The target is the bleomycin resistance protein.

Target sequence: MFSIEQAKQMAKRLRASLESRNQAVTHSTALETVAHQLGYKDWNTASAMLPLEDTQPAITFDKAIPILRMFDETKAREFYLDFLGFSVEFEHRFEADLPLYLGITRNGLQLHLSEHHGDASPGSTIFVPMQNIELLRDELQGKRYGYGRPDIVHQGWGQVLEVYDPFGNRIRFCQS

Starting nanobody, numbered sequentially rather than by an antibody scheme: EVQLVESGGGLVQAGGSLRLSCVASGITIEDYAMAWYRQPPGNERDWVATIDGETTFYADSVKGRFTVSRDNAKNTLYLQMNSLEPEDTATYYCWDQTDWIWGQGTLVTVSS

Predicted structure:
Amino acid sequence: MFSIEQAKQMAKRLRASLESRNQAVTHSTALETVAHQLGYKDWNTASAMLPLEDTQPAITFDKAIPILRMFDETKAREFYLDFLGFSVEFEHRFEADLPLYLGITRNGLQLHLSEHHGDASPGSTIFVPMQNIELLRDELQGKRYGYGRPDIVHQGWGQVLEVYDPFGNRIRFCQS
Amino acid sequence: EVQLVESGGGLVQAGGSLRLSCVASGITIEDYAMAWYRQPPGNERDWVATIDGETTFYADSVKGRFTVSRDNAKNTLYLQMNSLEPEDTATYYCWDQTDWIWGQGTLVTVSS
Repeated sequence: MFSIEQAKQMAKRLRASLESRNQAVTHSTALETVAHQLGYKDWNTASAMLPLEDTQPAITFDKAIPILRMFDETKAREFYLDFLGFSVEFEHRFEADLPLYLGITRNGLQLHLSEHHGDASPGSTIFVPMQNIELLRDELQGKRYGYGRPDIVHQGWGQVLEVYDPFGNRIRFCQS
Repeated sequence: EVQLVESGGGLVQAGGSLRLSCVASGITIEDYAMAWYRQPPGNERDWVATIDGETTFYADSVKGRFTVSRDNAKNTLYLQMNSLEPEDTATYYCWDQTDWIWGQGTLVTVSS
């Protein structure tokens, strides 16, 4: 969001630009022009509505990353990497015979898969809004074995493509 | 056409045992990932166990008490349930994980 001071600097730069083209304007005219560009009726309105200073640091959140329970690395890789087309972002294991924690990603969707008992309940369902759901359906159906032939089901709230992993988890892809 | 027919459900006292069977037709279960789910009264279906090749996995709530197995000659999937608790009361479903096809279900009631 523009502050009052940022809007004043825009007006100053506008005025300087116009002067270099032999089109000098008053300070008042430059401020009114900036106010109109920001969607205000006039500068008095803009100066009353704009914040005095730029924003201070604030708490922000990025996208949540679901953690899903898995019980076998090989079968998880077959489903999530080979079938669903995810890539491994990272993997972590404290020691070779201890539970695996796997980070995976595809086109902006991030998931974690954990063999750790306490990280997730088995049989979780996640809801994934998406675009071009027919392209996903066609891709998965073109993979002719292993995990069925998912298809789009039309619901009152959108087009739904649901897949089941080997561990009872579901991913519900939806295009509204 | 794939068909899965469960049997072996019934009434059993807490601490008891049951073995469920799922006879498959239209597939050779040896080549398929197969699973058991259960649906407690008034609730969603919960995953119980999966068998895929020689690998088996279990939900935490049943691990150590339930065993999934199969008899390839009879094309039959089994669930051996030991140390049953009232919380195990549910309709149990056979699931073809490869084709995503359900059986009809068999009811298990565990009395306290």

Every structure and outcome here is a model's prediction, not an experimental measurement.

The first mutant combined D52A and F57L, both in the binder's CDR2, and was disfavored by the calculation. In the starting design, D52 formed a salt bridge with the target's K75, although it also lay near the like-charged E78. F57 rested against the target's F71, D72, K75 and F167. Alanine cannot pair with a lysine and leucine lacks a flat aromatic face, so either loss could have mattered. The model could not place this mutant reliably, leaving its new contacts unknown.

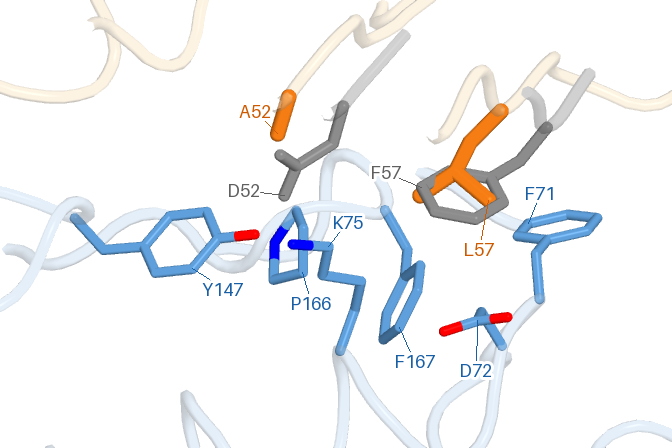
F57L and D52A near target residues F71, D72, K75 and F167, with old side chains in gray, new ones in orange and the target's residues in blue. Throughout, dashed lines are the polar contacts of just the one model drawn; the text follows the consensus of the predictions, so the two can differ.

F57W with W95L made the nanobody much less likely to bind, by the model. Tryptophan kept position 57 aromatic but may have been too bulky for the space beside the target's F71 and F167. In CDR3, leucine replaced a broad ring that had leaned on the target's Y164. No dependable complex emerged to test either explanation.

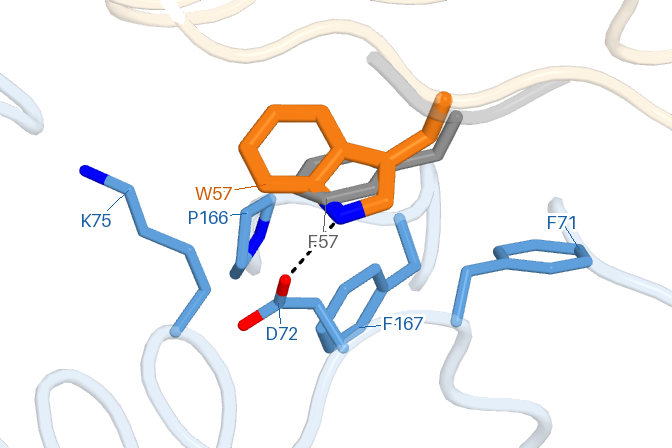
F57W beside target residues F71, D72, K75 and F167.

The pairing of D52S and T98P was predicted to be damaging. Serine gave up the charge that paired with the target's K75. T98, in CDR3, had touched the target's G146 and shared a backbone hydrogen bond with G148. Proline restricts the backbone and has no amide hydrogen, which might have disturbed that arrangement, though the mutant's placement was uncertain.

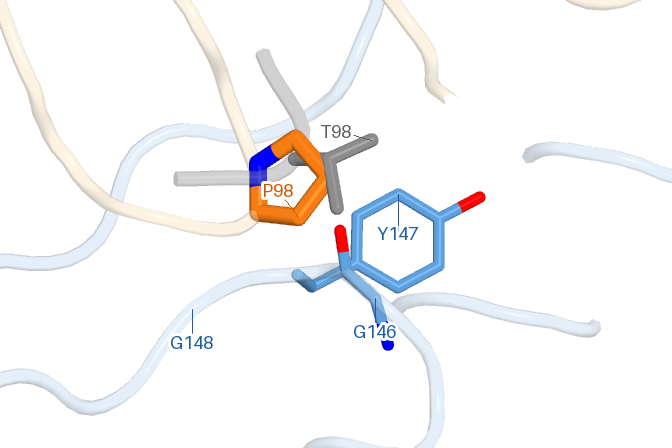
T98P beside target residues G146, Y147 and G148.

With D52N and T98L, predicted affinity decreased sharply. Asparagine has nearly the shape of aspartate but is neutral, so it cannot form the salt bridge to the target's K75. Leucine put a larger, nonpolar group where threonine had met the target's G146. These were plausible costs, but the model found no convincing binding arrangement.

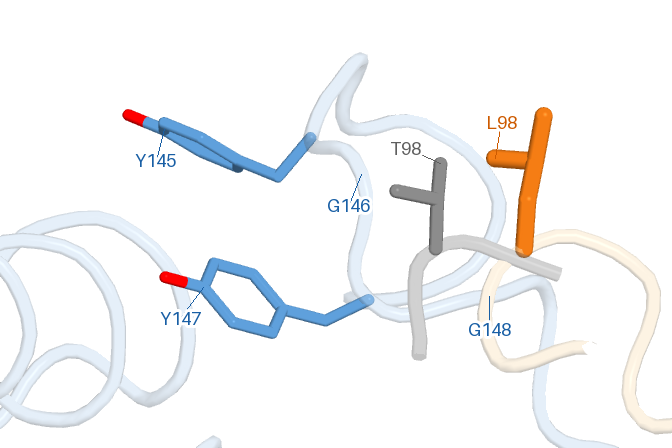
T98L beside the target loop from Y145 to G148.

T50R and W100Y together were strongly disfavored by the calculation. T50, in CDR2, had hydrogen-bonded to the backbone of the target's P166, a job for which a long, charged arginine may be poorly suited. W100, in CDR3, had lain against the target's Y147, P150, V163 and Y164, and tyrosine offered a smaller, more polar ring. Without a trustworthy structure, the two effects could not be separated.

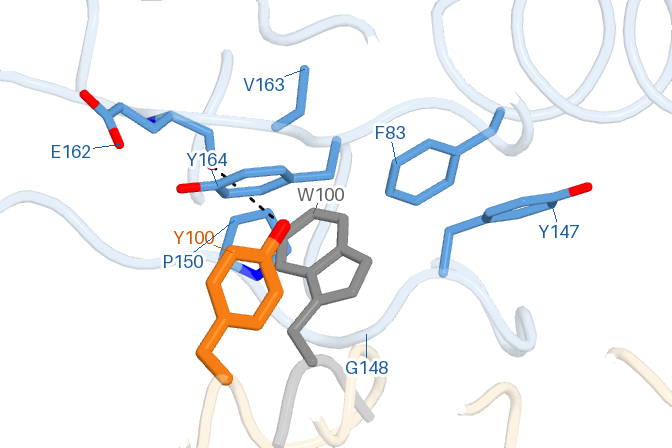
W100Y among target residues Y147, P150, V163 and Y164.

The next mutant carried D52Y and F57Y and was predicted to be highly damaging. It exchanged the charged partner of the target's K75 for a bulky ring and added a hydroxyl to the phenylalanine beside the target's F71 and F167. Crowding and the lost charge were both possible causes, as its position on the target remained unresolved.

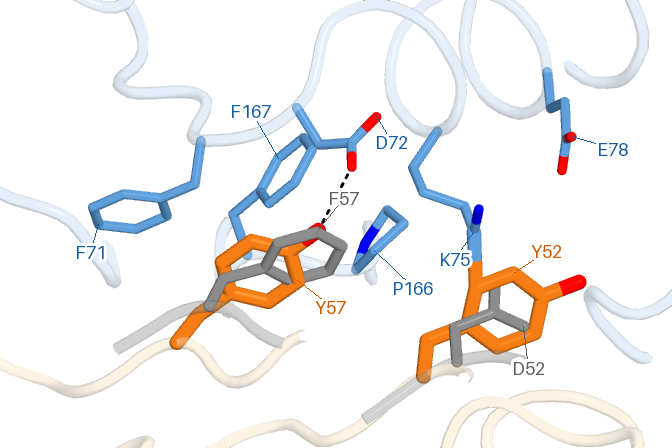
F57Y and D52Y near target residues F71, K75, E78 and F167.

T55Y with Q97M increased predicted affinity, and this mutant replaced the start as the working design. In CDR2, T55 had only grazed the target's D72, whereas tyrosine reached across both D72 and K75. An aromatic ring can lie along a lysine's hydrocarbon stem, which may explain the fit.

In CDR3, Q97 had hydrogen-bonded to the backbone of the target's Y164 and D165. Methionine instead settled against the target's Y147, while its backbone bonded to G148. The binder's T50 also gained packing against the target's P166, and W100 lost its packing against Y147. The added surface contact apparently outweighed the losses, though neither edit could be credited alone.

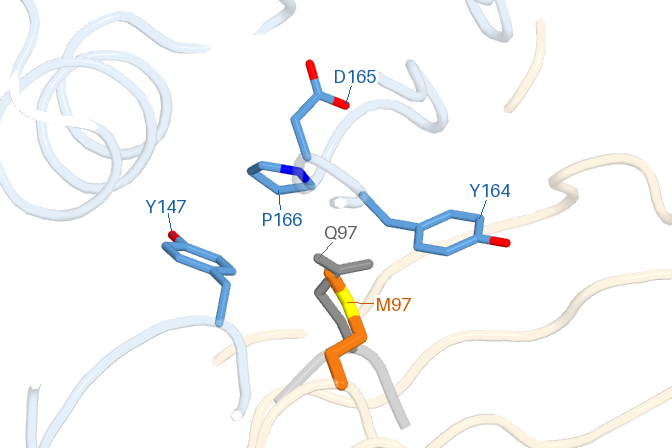
Q97M near target residues Y147, Y164, D165 and P166.

Adding A33V and W100F was predicted to be advantageous, and both edits joined the working design. A33, in CDR1, had made no consistent contact, but the larger valine reached the target's G146. Glycine has no side chain, so a small hydrophobic group can approach its backbone closely. F100 kept tryptophan's contacts with the target's G148, P150 and Y164, but lost those with E162 and V163, along with a hydrogen bond to the Y147 backbone. The full reach of tryptophan thus seemed dispensable, at least alongside V33.

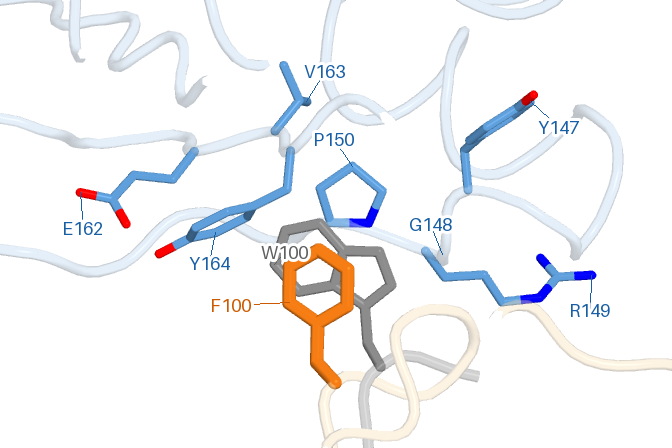
W100F near target residues Y147, G148, P150 and Y164.

Y32N in CDR1 and G53K in CDR2 were favored by the calculation and were carried into the working design. Neither position touched the target consistently before or after, and the binder's M97 lost its contact with the target's Y147. The contacts did not explain this gain.

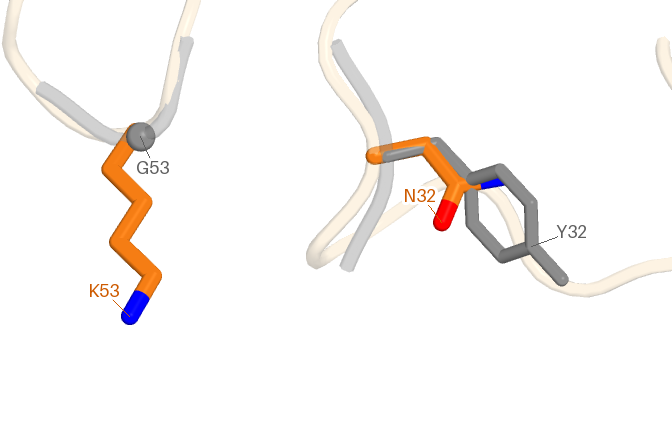
Y32N and G53K, with no target residue close enough to be drawn.

F57G with Y58F caused a large decrease in predicted affinity. In the working design, F57 nestled among the target's F71, D72, K75, P166 and F167, and glycine kept none of these contacts. Its CDR2 neighbor at position 58 only brushed the target's F71 with either ring. The framework residue D60 also lost contact with the target's P122. Removing the F57 ring was the likeliest cause.

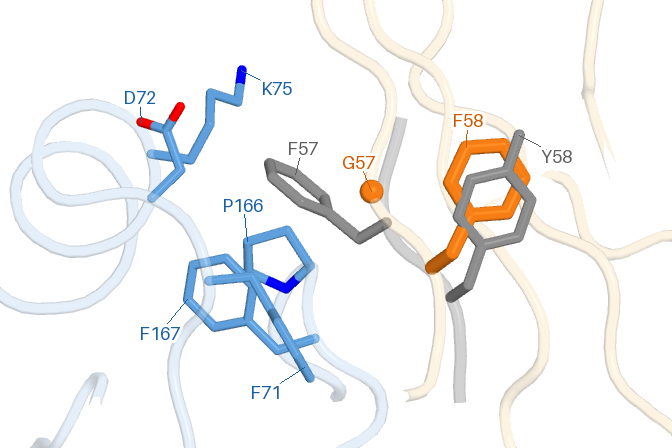
F57G and Y58F near target residues F71, D72, K75 and F167.

A mutant bearing F57V and M97L was far less likely to bind, by the model. Valine still touched the target's F71 and F167 but no longer reached D72, K75 or P166. Leucine kept the contact that M97 by then made with the target's Y164 and added Y147, while the binder's D60 again lost the target's P122. This suggested that position 57 needed the reach of a ring as well as hydrophobicity.

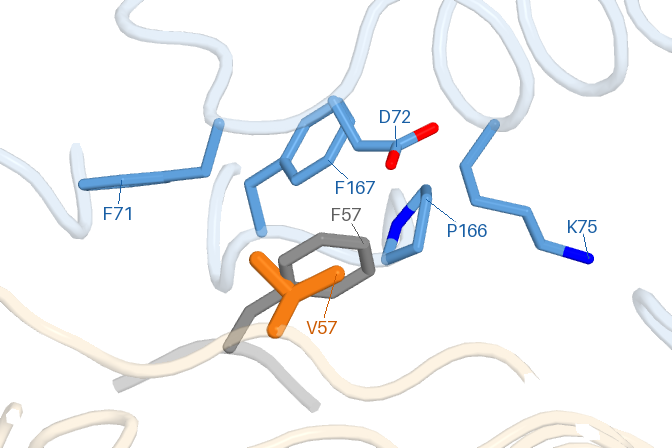
F57V beside target residues F71, K75, P166 and F167.

D52G and Y55F were disfavored by the calculation. Glycine lost the salt bridge to the target's K75, and escaping the nearby charge of E78 apparently did not compensate. F55 stayed against the target's K75 but left D72, hinting that the tyrosine hydroxyl helped to span those residues.

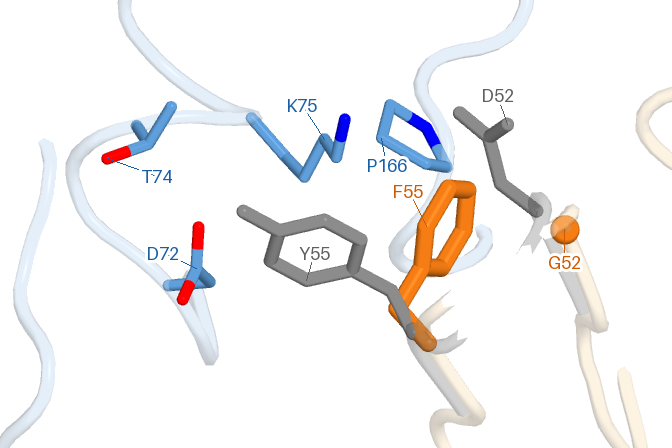
Y55F and D52G near target residues D72, T74 and K75.

Predicted affinity fell steeply with F57Y and T98N. Tyrosine again brought a hydroxyl into the site around the target's F71 and F167, this time with D52 intact. T98 in the working design both touched the target's G146 and hydrogen-bonded to its backbone, and asparagine may not have reproduced that geometry. The modelled complex was too uncertain to show which edit mattered.

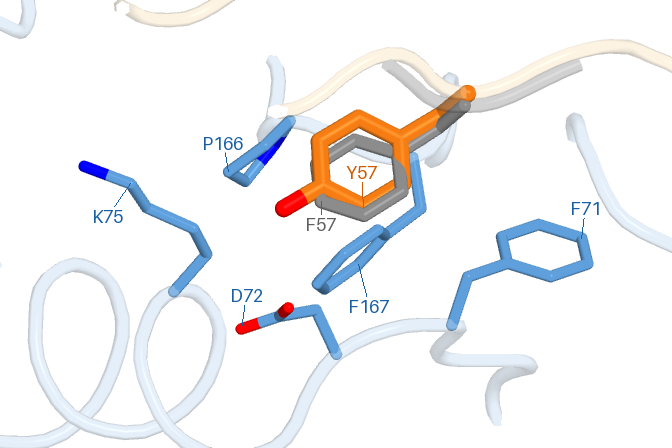
F57Y beside target residues F71, D72, K75 and F167.

The calculation strongly disfavored D52S with A59D. Serine once more removed the charged partner of the target's K75. A59, in CDR2, had only skimmed the target's P122, and aspartate put a negative charge near that nonpolar ring and next to the binder's own D60. Either might have been costly, but no reliable arrangement was found.

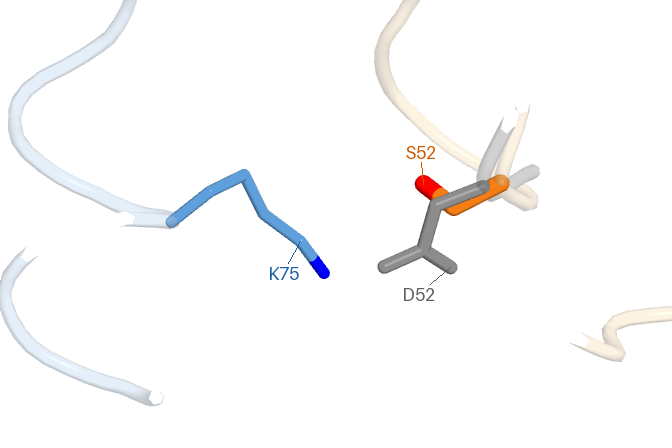
D52S beside the target's K75, with the mutant laid onto the earlier design's pose.

Y55L with T98S was predicted to be severely damaging. Leucine kept contact with the target's K75 but lost D72. Serine preserved the hydrogen bond to the target's G146 backbone but, lacking threonine's methyl group, no longer fitted snugly against it. The binder's V33 and M97 gained contact with the target's Y147, and D52 no longer lay close to the target's E78. These apparent benefits did not seem to offset the lost packing.

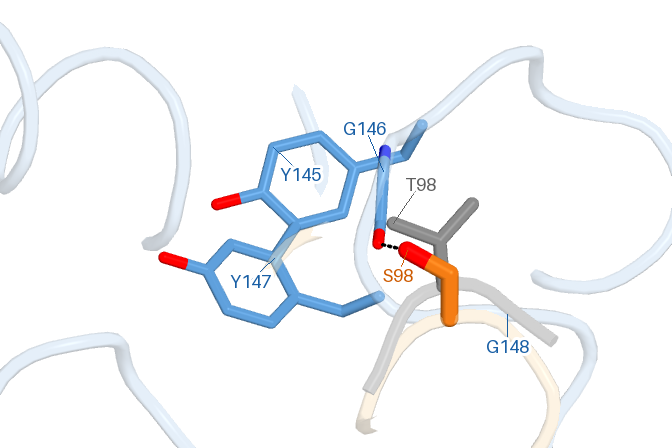
T98S beside the target loop from Y145 to G148.

The best design overall carried Y32N, A33V, G53K, T55Y, Q97M and W100F. The calculation favored it greatly over the start and was confident in its interface.

Final sequence: EVQLVESGGGLVQAGGSLRLSCVASGITIEDNVMAWYRQPPGNERDWVATIDKEYTFYADSVKGRFTVSRDNAKNTLYLQMNSLEPEDTATYYCWDMTDFIWGQGTLVTVSS

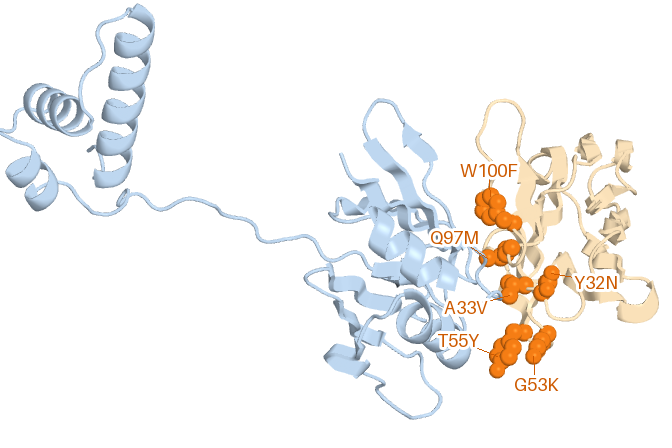
The final complex, with the target in pale blue, the binder in pale orange and side chains that differ from the start as orange spheres.

For this target, the predictions favor a binder that covers the hydrophobic patch at F71 and F167 with phenylalanine at 57 and the framework's W47. Beside these, they favor aspartate at 52 to pair with the target's K75, tyrosine at 55 to span D72 and K75, and threonine at 50 to bond to the P166 backbone. The binder's D60 supplied a salt bridge to the target's R69 and a hydrogen bond to H117, though neither it nor W47 was varied.

Along the target's loops, the predictions favor hydrophobic W95 and M97 against Y164, and compact, branched V33 and T98 against G146. F100, N32 and K53 came with improvements but were not among the final design's steady contacts, so their roles are less clear.

The changes to avoid are removing the charge at 52, altering the ring at 57, and replacing Y55 or T98, since every mutant that did so was disfavored. Because edits always came in pairs, the repeated patterns are firmer guides than any single result.